# Mutations in a minibinder against the enamine deaminase RidA

The target is the bacterial enamine deaminase RidA.

Target sequence: MPVIKHNPKELFPQYRCYSHAMEIRGDSRMLVISGLNGYLADGKTMPESFEEQAEVIWTHIQTLLRSAGMDLHNLVSVRTYLADPSYDEANVRTRVKVLGTHEPTLTVVCCRLLDPKWKLEVEAVAAT

Starting minibinder: SLSELRGYRILKVKVYKTKDGNYAVYITIEKDGKILSYQFVVSKDSGINFNITEEQVMELLDKVL

Modelled complex:
Amino acid sequence: MPVIKHNPKELFPQYRCYSHAMEIRGDSRMLVISGLNGYLADGKTMPESFEEQAEVIWTHIQTLLRSAGMDLHNLVSVRTYLADPSYDEANVRTRVKVLGTHEPTLTVVCCRLLDPKWKLEVEAVAAT
Amino acid sequence: SLSELRGYRILKVKVYKTKDGNYAVYITIEKDGKILSYQFVVSKDSGINFNITEEQVMELLDKVL
């Protein structure tokens, strides 16, 4: 079942690479991905830098997608929670590198994360 | 490179030591215009460490490609 992008001209143009909305039709399979932090696969070790935590998270997202027979092009929604707004430039660079031309819906906000070493947390939804 | 002959290009390899003393290997490749990322946890006794070779990276990728 195709996922359909909706970017009507009546709305402002997107500031960055994302879609205003994505529609999921019919009997689609959905994968709802819990918020991930930059822990390595052991669940214990976390790299210090923002860039490394983000790269680890995106590797985990791809691992989860593959476990469901999906890939990055199936992402419909990506929500990112940053520990500090200064991380947003690196956040955008990492996401654009990973997603290429794929433009899911996005939310990026800053908030206090549960552990001070966490520089970001990412949750996502995918559909096929 | 040897990876390009197999249809992909290795973009980045990062090795971490886990708290268990094993190694976590994170590999990013380009294949068919897509950026793909994989992770592997390997035993400290495997011969894989911070000095991982391209041949060892390709052996890991053979398990998933």

All structures and changes in binding described here are computed predictions, not measurements.

## Trial 1: Y16K

Y16K is predicted to bind far worse than the starting design, which remains the reference. Tyr16, on the binder's first strand, lies against target Leu40, Pro47 and Glu52 and hydrogen-bonds to Glu52. The lysine variant cannot be placed reliably on the target. A flexible, charged chain is probably a poor substitute for a ring covering nonpolar surface.

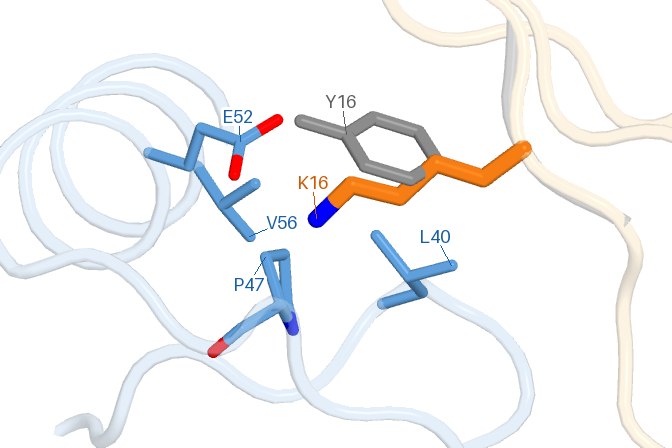
Y16K overlaid on the earlier pose near target Leu40, Pro47, Glu52 and Val56, with the old side chain gray, the new one orange and target residues blue. Here and below, any dashes link polar atoms that lie close in one sampled model; some don't hold up in repeat predictions, and the text doesn't count them.

## Trial 2: N49T

N49T leaves predicted affinity about the same and is not kept. Neither side chain at this binder loop position engages the target consistently. Elsewhere, the salt bridge from binder Asp20 to target Lys44 disappears without evident cost.

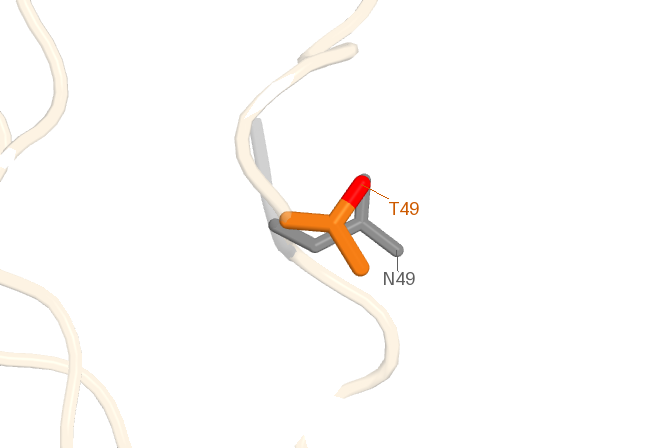
N49T, with no target residue near enough to draw.

## Trial 3: Y38E

Y38E is predicted to be harmless, but brings no gain and is not adopted. On the binder's third strand, Tyr38 rests against target Arg66. Glutamate forms a salt bridge with that arginine instead, while the backbone of binder Ser37 loses its hydrogen bond to it. The gain and losses may cancel.

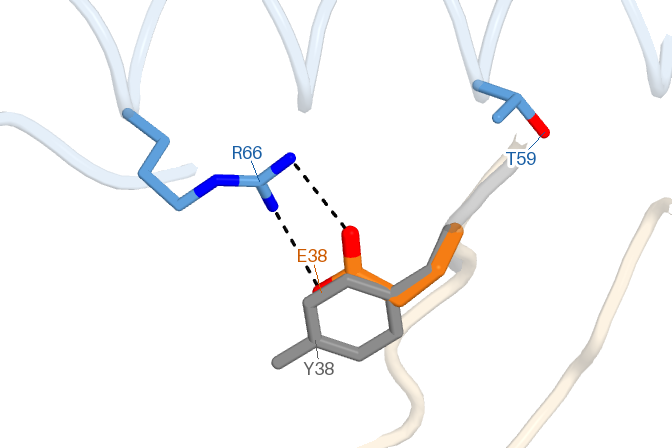
Y38E beside target Thr59 and Arg66.

## Trial 4: K31R

With K31R, predicted affinity rises, and the variant becomes the reference. Neither lysine nor arginine at this site on the binder's second strand makes a persistent target contact, so the contacts do not explain the gain.

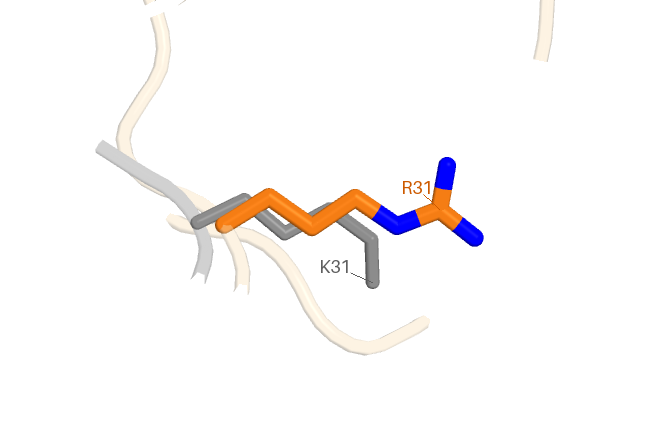
K31R, with no target residue within drawing range.

## Trial 5: K12R

K12R is predicted to be very harmful and is discarded. Lys12, on the binder's first strand, forms a salt bridge with target Glu55. Arginine keeps that pairing but comes close to the positive charge of target Lys97. Binder Tyr26 gains packing against target His60, while binder Ala24 loses target Leu40, and binder Gln39 loses its contact with target Ala41 and hydrogen bond to His60. Repulsion and a shifted fit may both contribute.

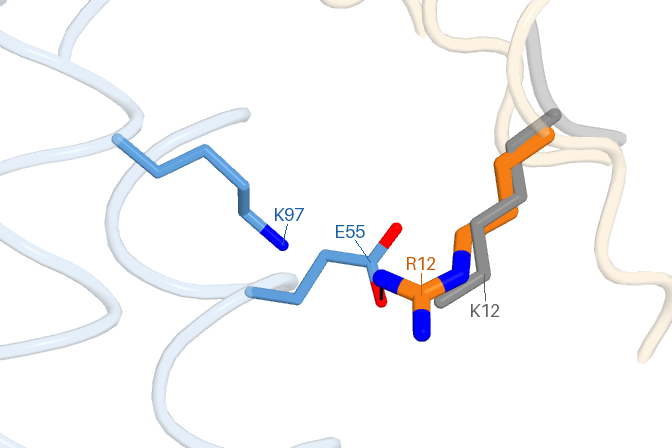
K12R beside target Glu55 and Lys97.

## Trial 6: K34Q

K34Q performs about like the reference in silico and is not retained. Lys34, on the binder's third strand, leans on target His73. Glutamine preserves that contact and adds a hydrogen bond to the histidine, which may do little more than replace bonding to water.

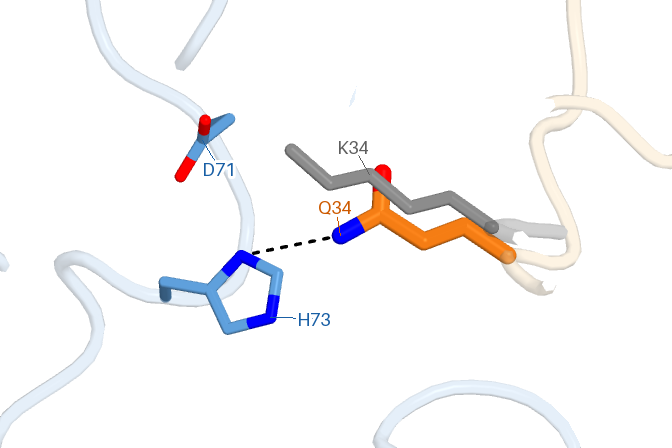
K34Q beside target Asp71 and His73.

## Trial 7: D20K

Predicted affinity falls with D20K, so the reference stands. Binder Asp20, in the loop after the first strand, forms a salt bridge with target Lys44. The mutation puts like charges side by side, plausibly turning attraction into repulsion. Binder Val41 also loses contact with target Asp42.

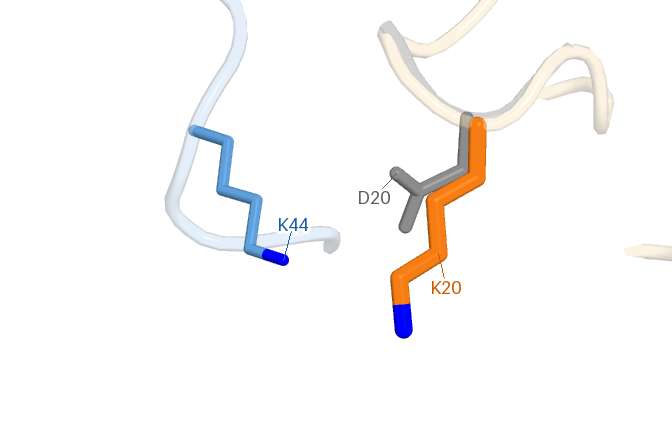
D20K beside target Lys44.

## Trial 8: Y16F

Y16F is predicted to be harmless, though it does not displace the reference. Phenylalanine covers target Leu40, Pro47 and Glu52 as tyrosine does, without the hydrogen bond to Glu52. Together with Y16K, this suggests that the ring matters at binder position 16 and the hydroxyl is dispensable.

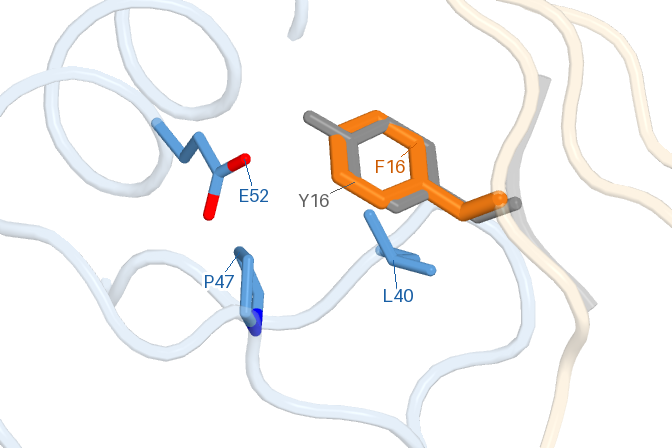
Y16F beside target Leu40, Pro47 and Glu52.

## Trial 9: A24E

A24E underperforms severely in silico and is dropped. Ala24, on the binder's second strand, sits against target Leu40. No dependable binding arrangement emerges for the variant, so its contacts are unknown. A larger, charged side chain probably fits badly where a methyl group meets leucine.

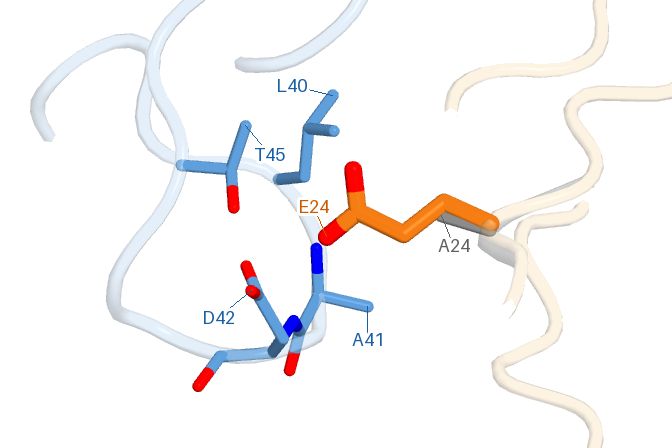
A24E overlaid on the earlier pose near target Leu40, Ala41, Asp42 and Thr45.

## Trial 10: T18G

T18G is predicted to bind worse and is not kept. Thr18, on the binder's first strand, packs against target Asp42, whereas glycine only grazes Asp42 and Thr45. Binder Lys19 gains a backbone hydrogen bond to target Asp42, but binder Asp20 approaches that same negative charge and loses its salt bridge to target Lys44. Binder Ala24 also loses target Leu40, and binder Tyr26 its hydrogen bond to the target's Ala41 backbone. Glycine may loosen the adjoining loop and unsettle its neighbours.

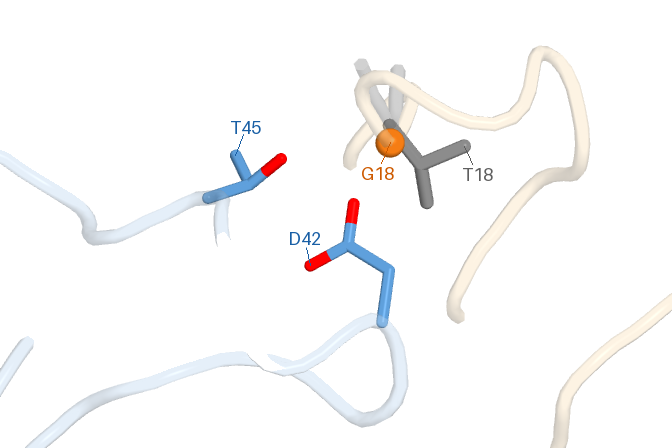
T18G beside target Asp42 and Thr45.

## Trial 11: V41I

Predicted affinity is essentially unchanged by V41I, and valine stays. At this site on the binder's third strand, either side chain touches target Ala41 and Asp42. The extra carbon finds no new partner.

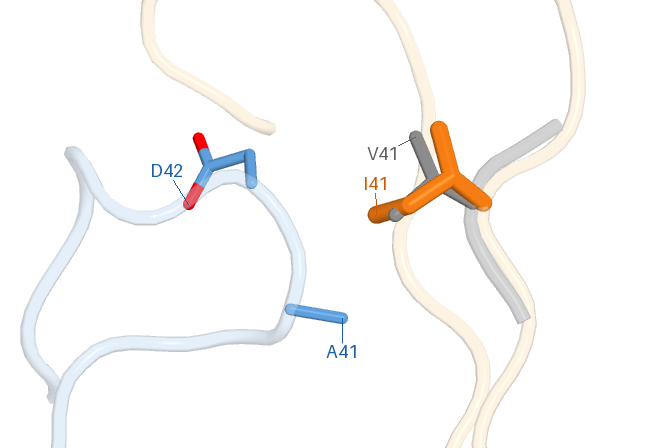
V41I beside target Ala41 and Asp42.

## Trial 12: Q39P

Q39P outperforms the reference in silico and is carried forward with K31R. Gln39, on the binder's third strand, contacts target Ala41 and Thr59 and hydrogen-bonds to His60 and Thr63. Proline instead nestles against Thr59 and His60. Binder Tyr26 gains packing and a hydrogen bond with target His60, while binder Tyr16 loses its hydrogen bond to target Glu52. Proline often disrupts strands, but here its compact ring may free the histidine to engage Tyr26.

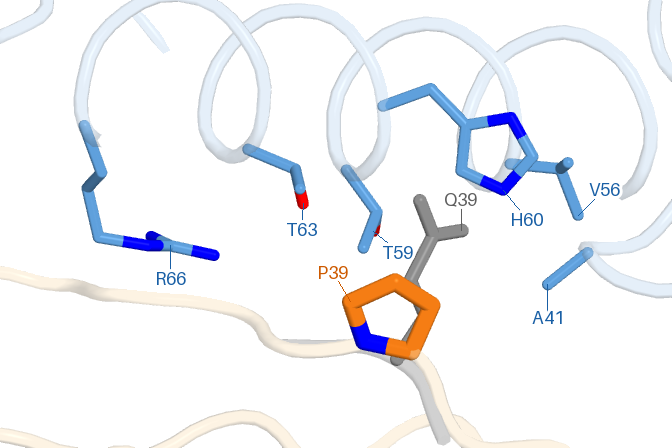
Q39P among target Ala41, Val56, Thr59, His60, Thr63 and Arg66.

## Trial 13: D20A

D20A is predicted to be harmful and is set aside. Alanine gives up the salt bridge to target Lys44 and makes no lasting contact in return, and binder Val41 again loses target Asp42. Since a neutral residue also carries a cost, repulsion alone is unlikely to explain D20K. Aspartate seems useful in itself, perhaps partly by shaping the loop, given that N49T loses the bridge without a penalty.

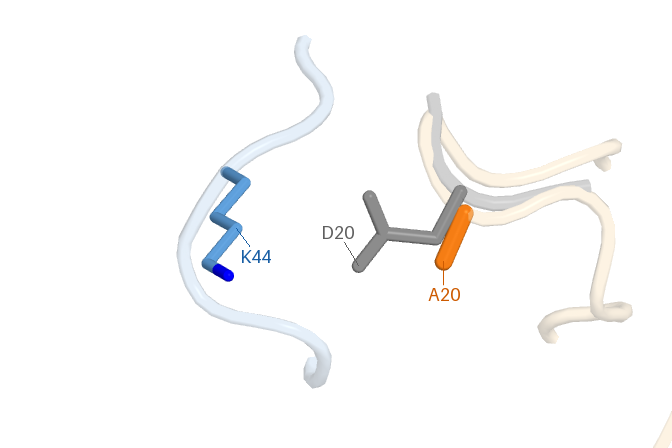
D20A beside target Lys44.

## Trial 14: K14W

Predicted affinity falls sharply with K14W, which is rejected. Lys14, on the binder's first strand, forms a salt bridge with target Glu52. Tryptophan lies across target Glu52 and Glu55 but cannot balance their charge. New hydrogen bonds, from binder Tyr16 to target Glu52 and from binder Lys19 to the target's Lys44 backbone, do not compensate. This acidic patch appears to prefer a positive partner to aromatic bulk.

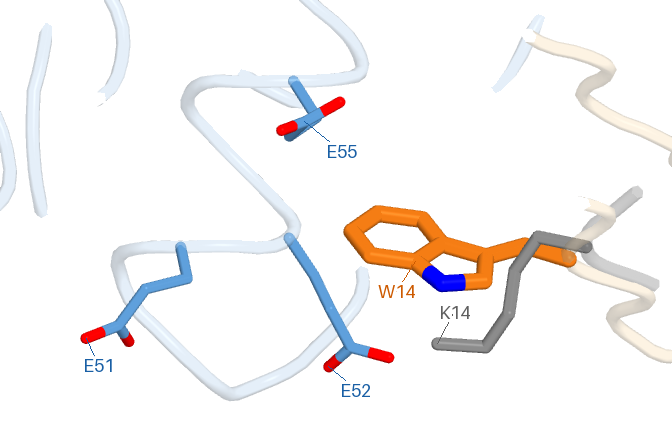
K14W beside target Glu51, Glu52 and Glu55.

## Trial 15: L36R

L36R is predicted to be helpful and joins K31R and Q39P in the reference. Leu36, on the binder's third strand, only brushes target Gln62. Arginine forms a salt bridge with target Asp71 and lies against Leu72, although binder Ser37 loses hydrogen bonds to target Thr59 and Gln62. The longer, charged side chain probably helps by reaching partners that leucine cannot.

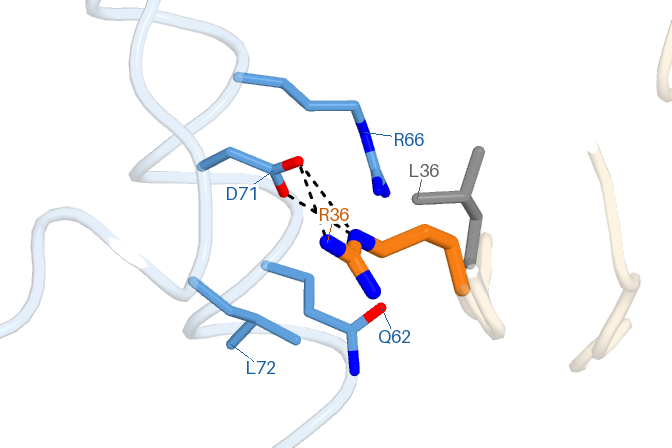
L36R among target Gln62, Arg66, Asp71 and Leu72.

## Trial 16: Y26F

Y26F is predicted to bind far worse, and tyrosine is retained. Tyr26, on the binder's second strand, fits against target Leu40, Val56, Thr59 and His60 and hydrogen-bonds to His60 and the Ala41 backbone. The phenylalanine variant has no well-defined placement on the target. Because only the hydroxyl is removed, its hydrogen bonds probably anchor the interface, in contrast to the hydroxyl of binder Tyr16.

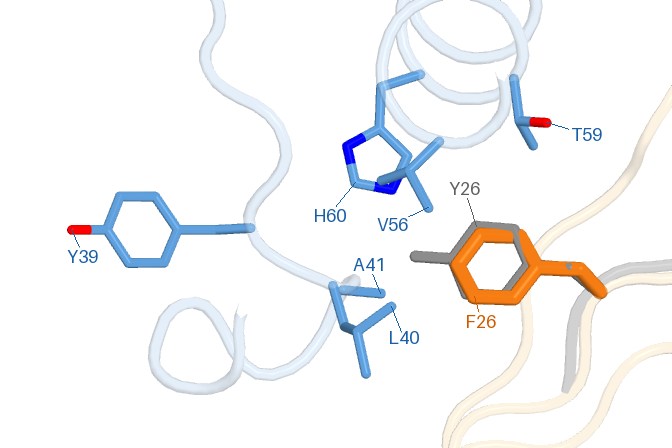
Y26F overlaid on the earlier pose near target Tyr39, Leu40, Ala41, Val56, Thr59 and His60.

## Trial 17: S37N

S37N underperforms in silico and is not adopted. Ser37, on the binder's third strand, touches target Thr59 and hydrogen-bonds through its backbone to target Gln62 and Arg66. Asparagine keeps these contacts and adds packing and a hydrogen bond with Gln62, but binder Lys34 loses a salt bridge to target Asp71. Accommodating the larger side chain may shift the strand at a net cost.

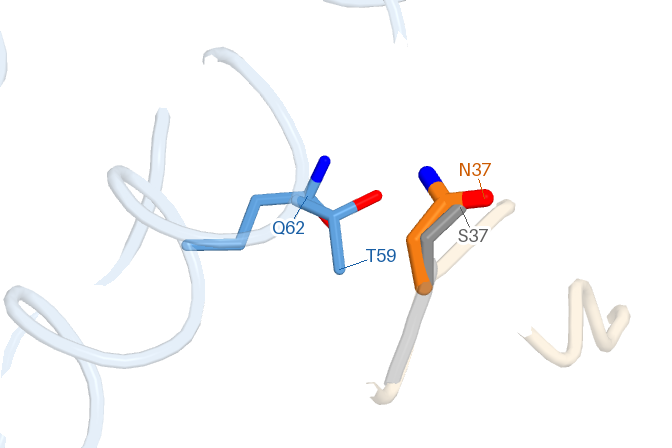
S37N beside target Thr59 and Gln62.

## The design with K31R, L36R and Q39P

The best design carries K31R, L36R and Q39P. It is predicted to bind far better than the starting design, and its interface is modelled with confidence.

Final sequence: SLSELRGYRILKVKVYKTKDGNYAVYITIERDGKIRSYPFVVSKDSGINFNITEEQVMELLDKVL

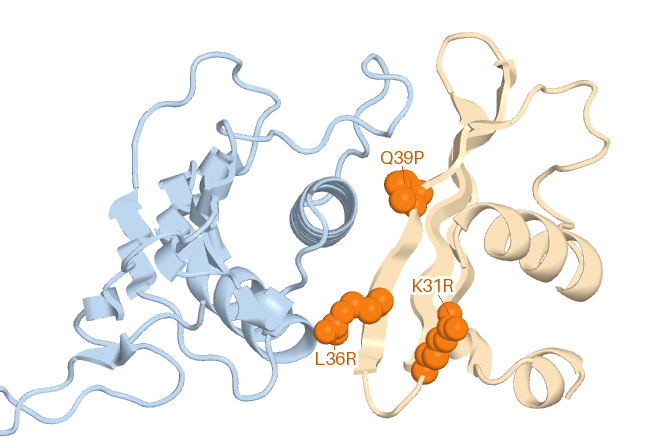
The final complex, with the target pale blue, the binder pale orange and side chains that differ from the start as orange spheres.

The predictions favor a binder that covers target Leu40 and the neighbouring helix face at Val56, Thr59 and His60. Binder position 26 calls for tyrosine with its hydroxyl, whereas position 16 accepts tyrosine or phenylalanine. Compact residues suit the surrounding binder positions: threonine at 18, alanine at 24, serine at 37 and proline at 39.

Around this centre, the predictions favor complementary charges. Binder Lys12 and Lys14 pair with target Glu55 and Glu52, binder Asp20 with target Lys44, and binder Arg36 with target Asp71. Arginine is also preferred at binder position 31, for reasons the contacts do not reveal, while positions 34, 38, 41 and 49 tolerate the substitutions tried.

The largest predicted penalties, and so the changes most to avoid in the binder, come from removing the Tyr26 hydroxyl, placing lysine at 16 or glutamate at 24, and replacing Lys12 with arginine or Lys14 with tryptophan. Glycine at 18, asparagine at 37 and loss of the aspartate at 20 are also disfavored.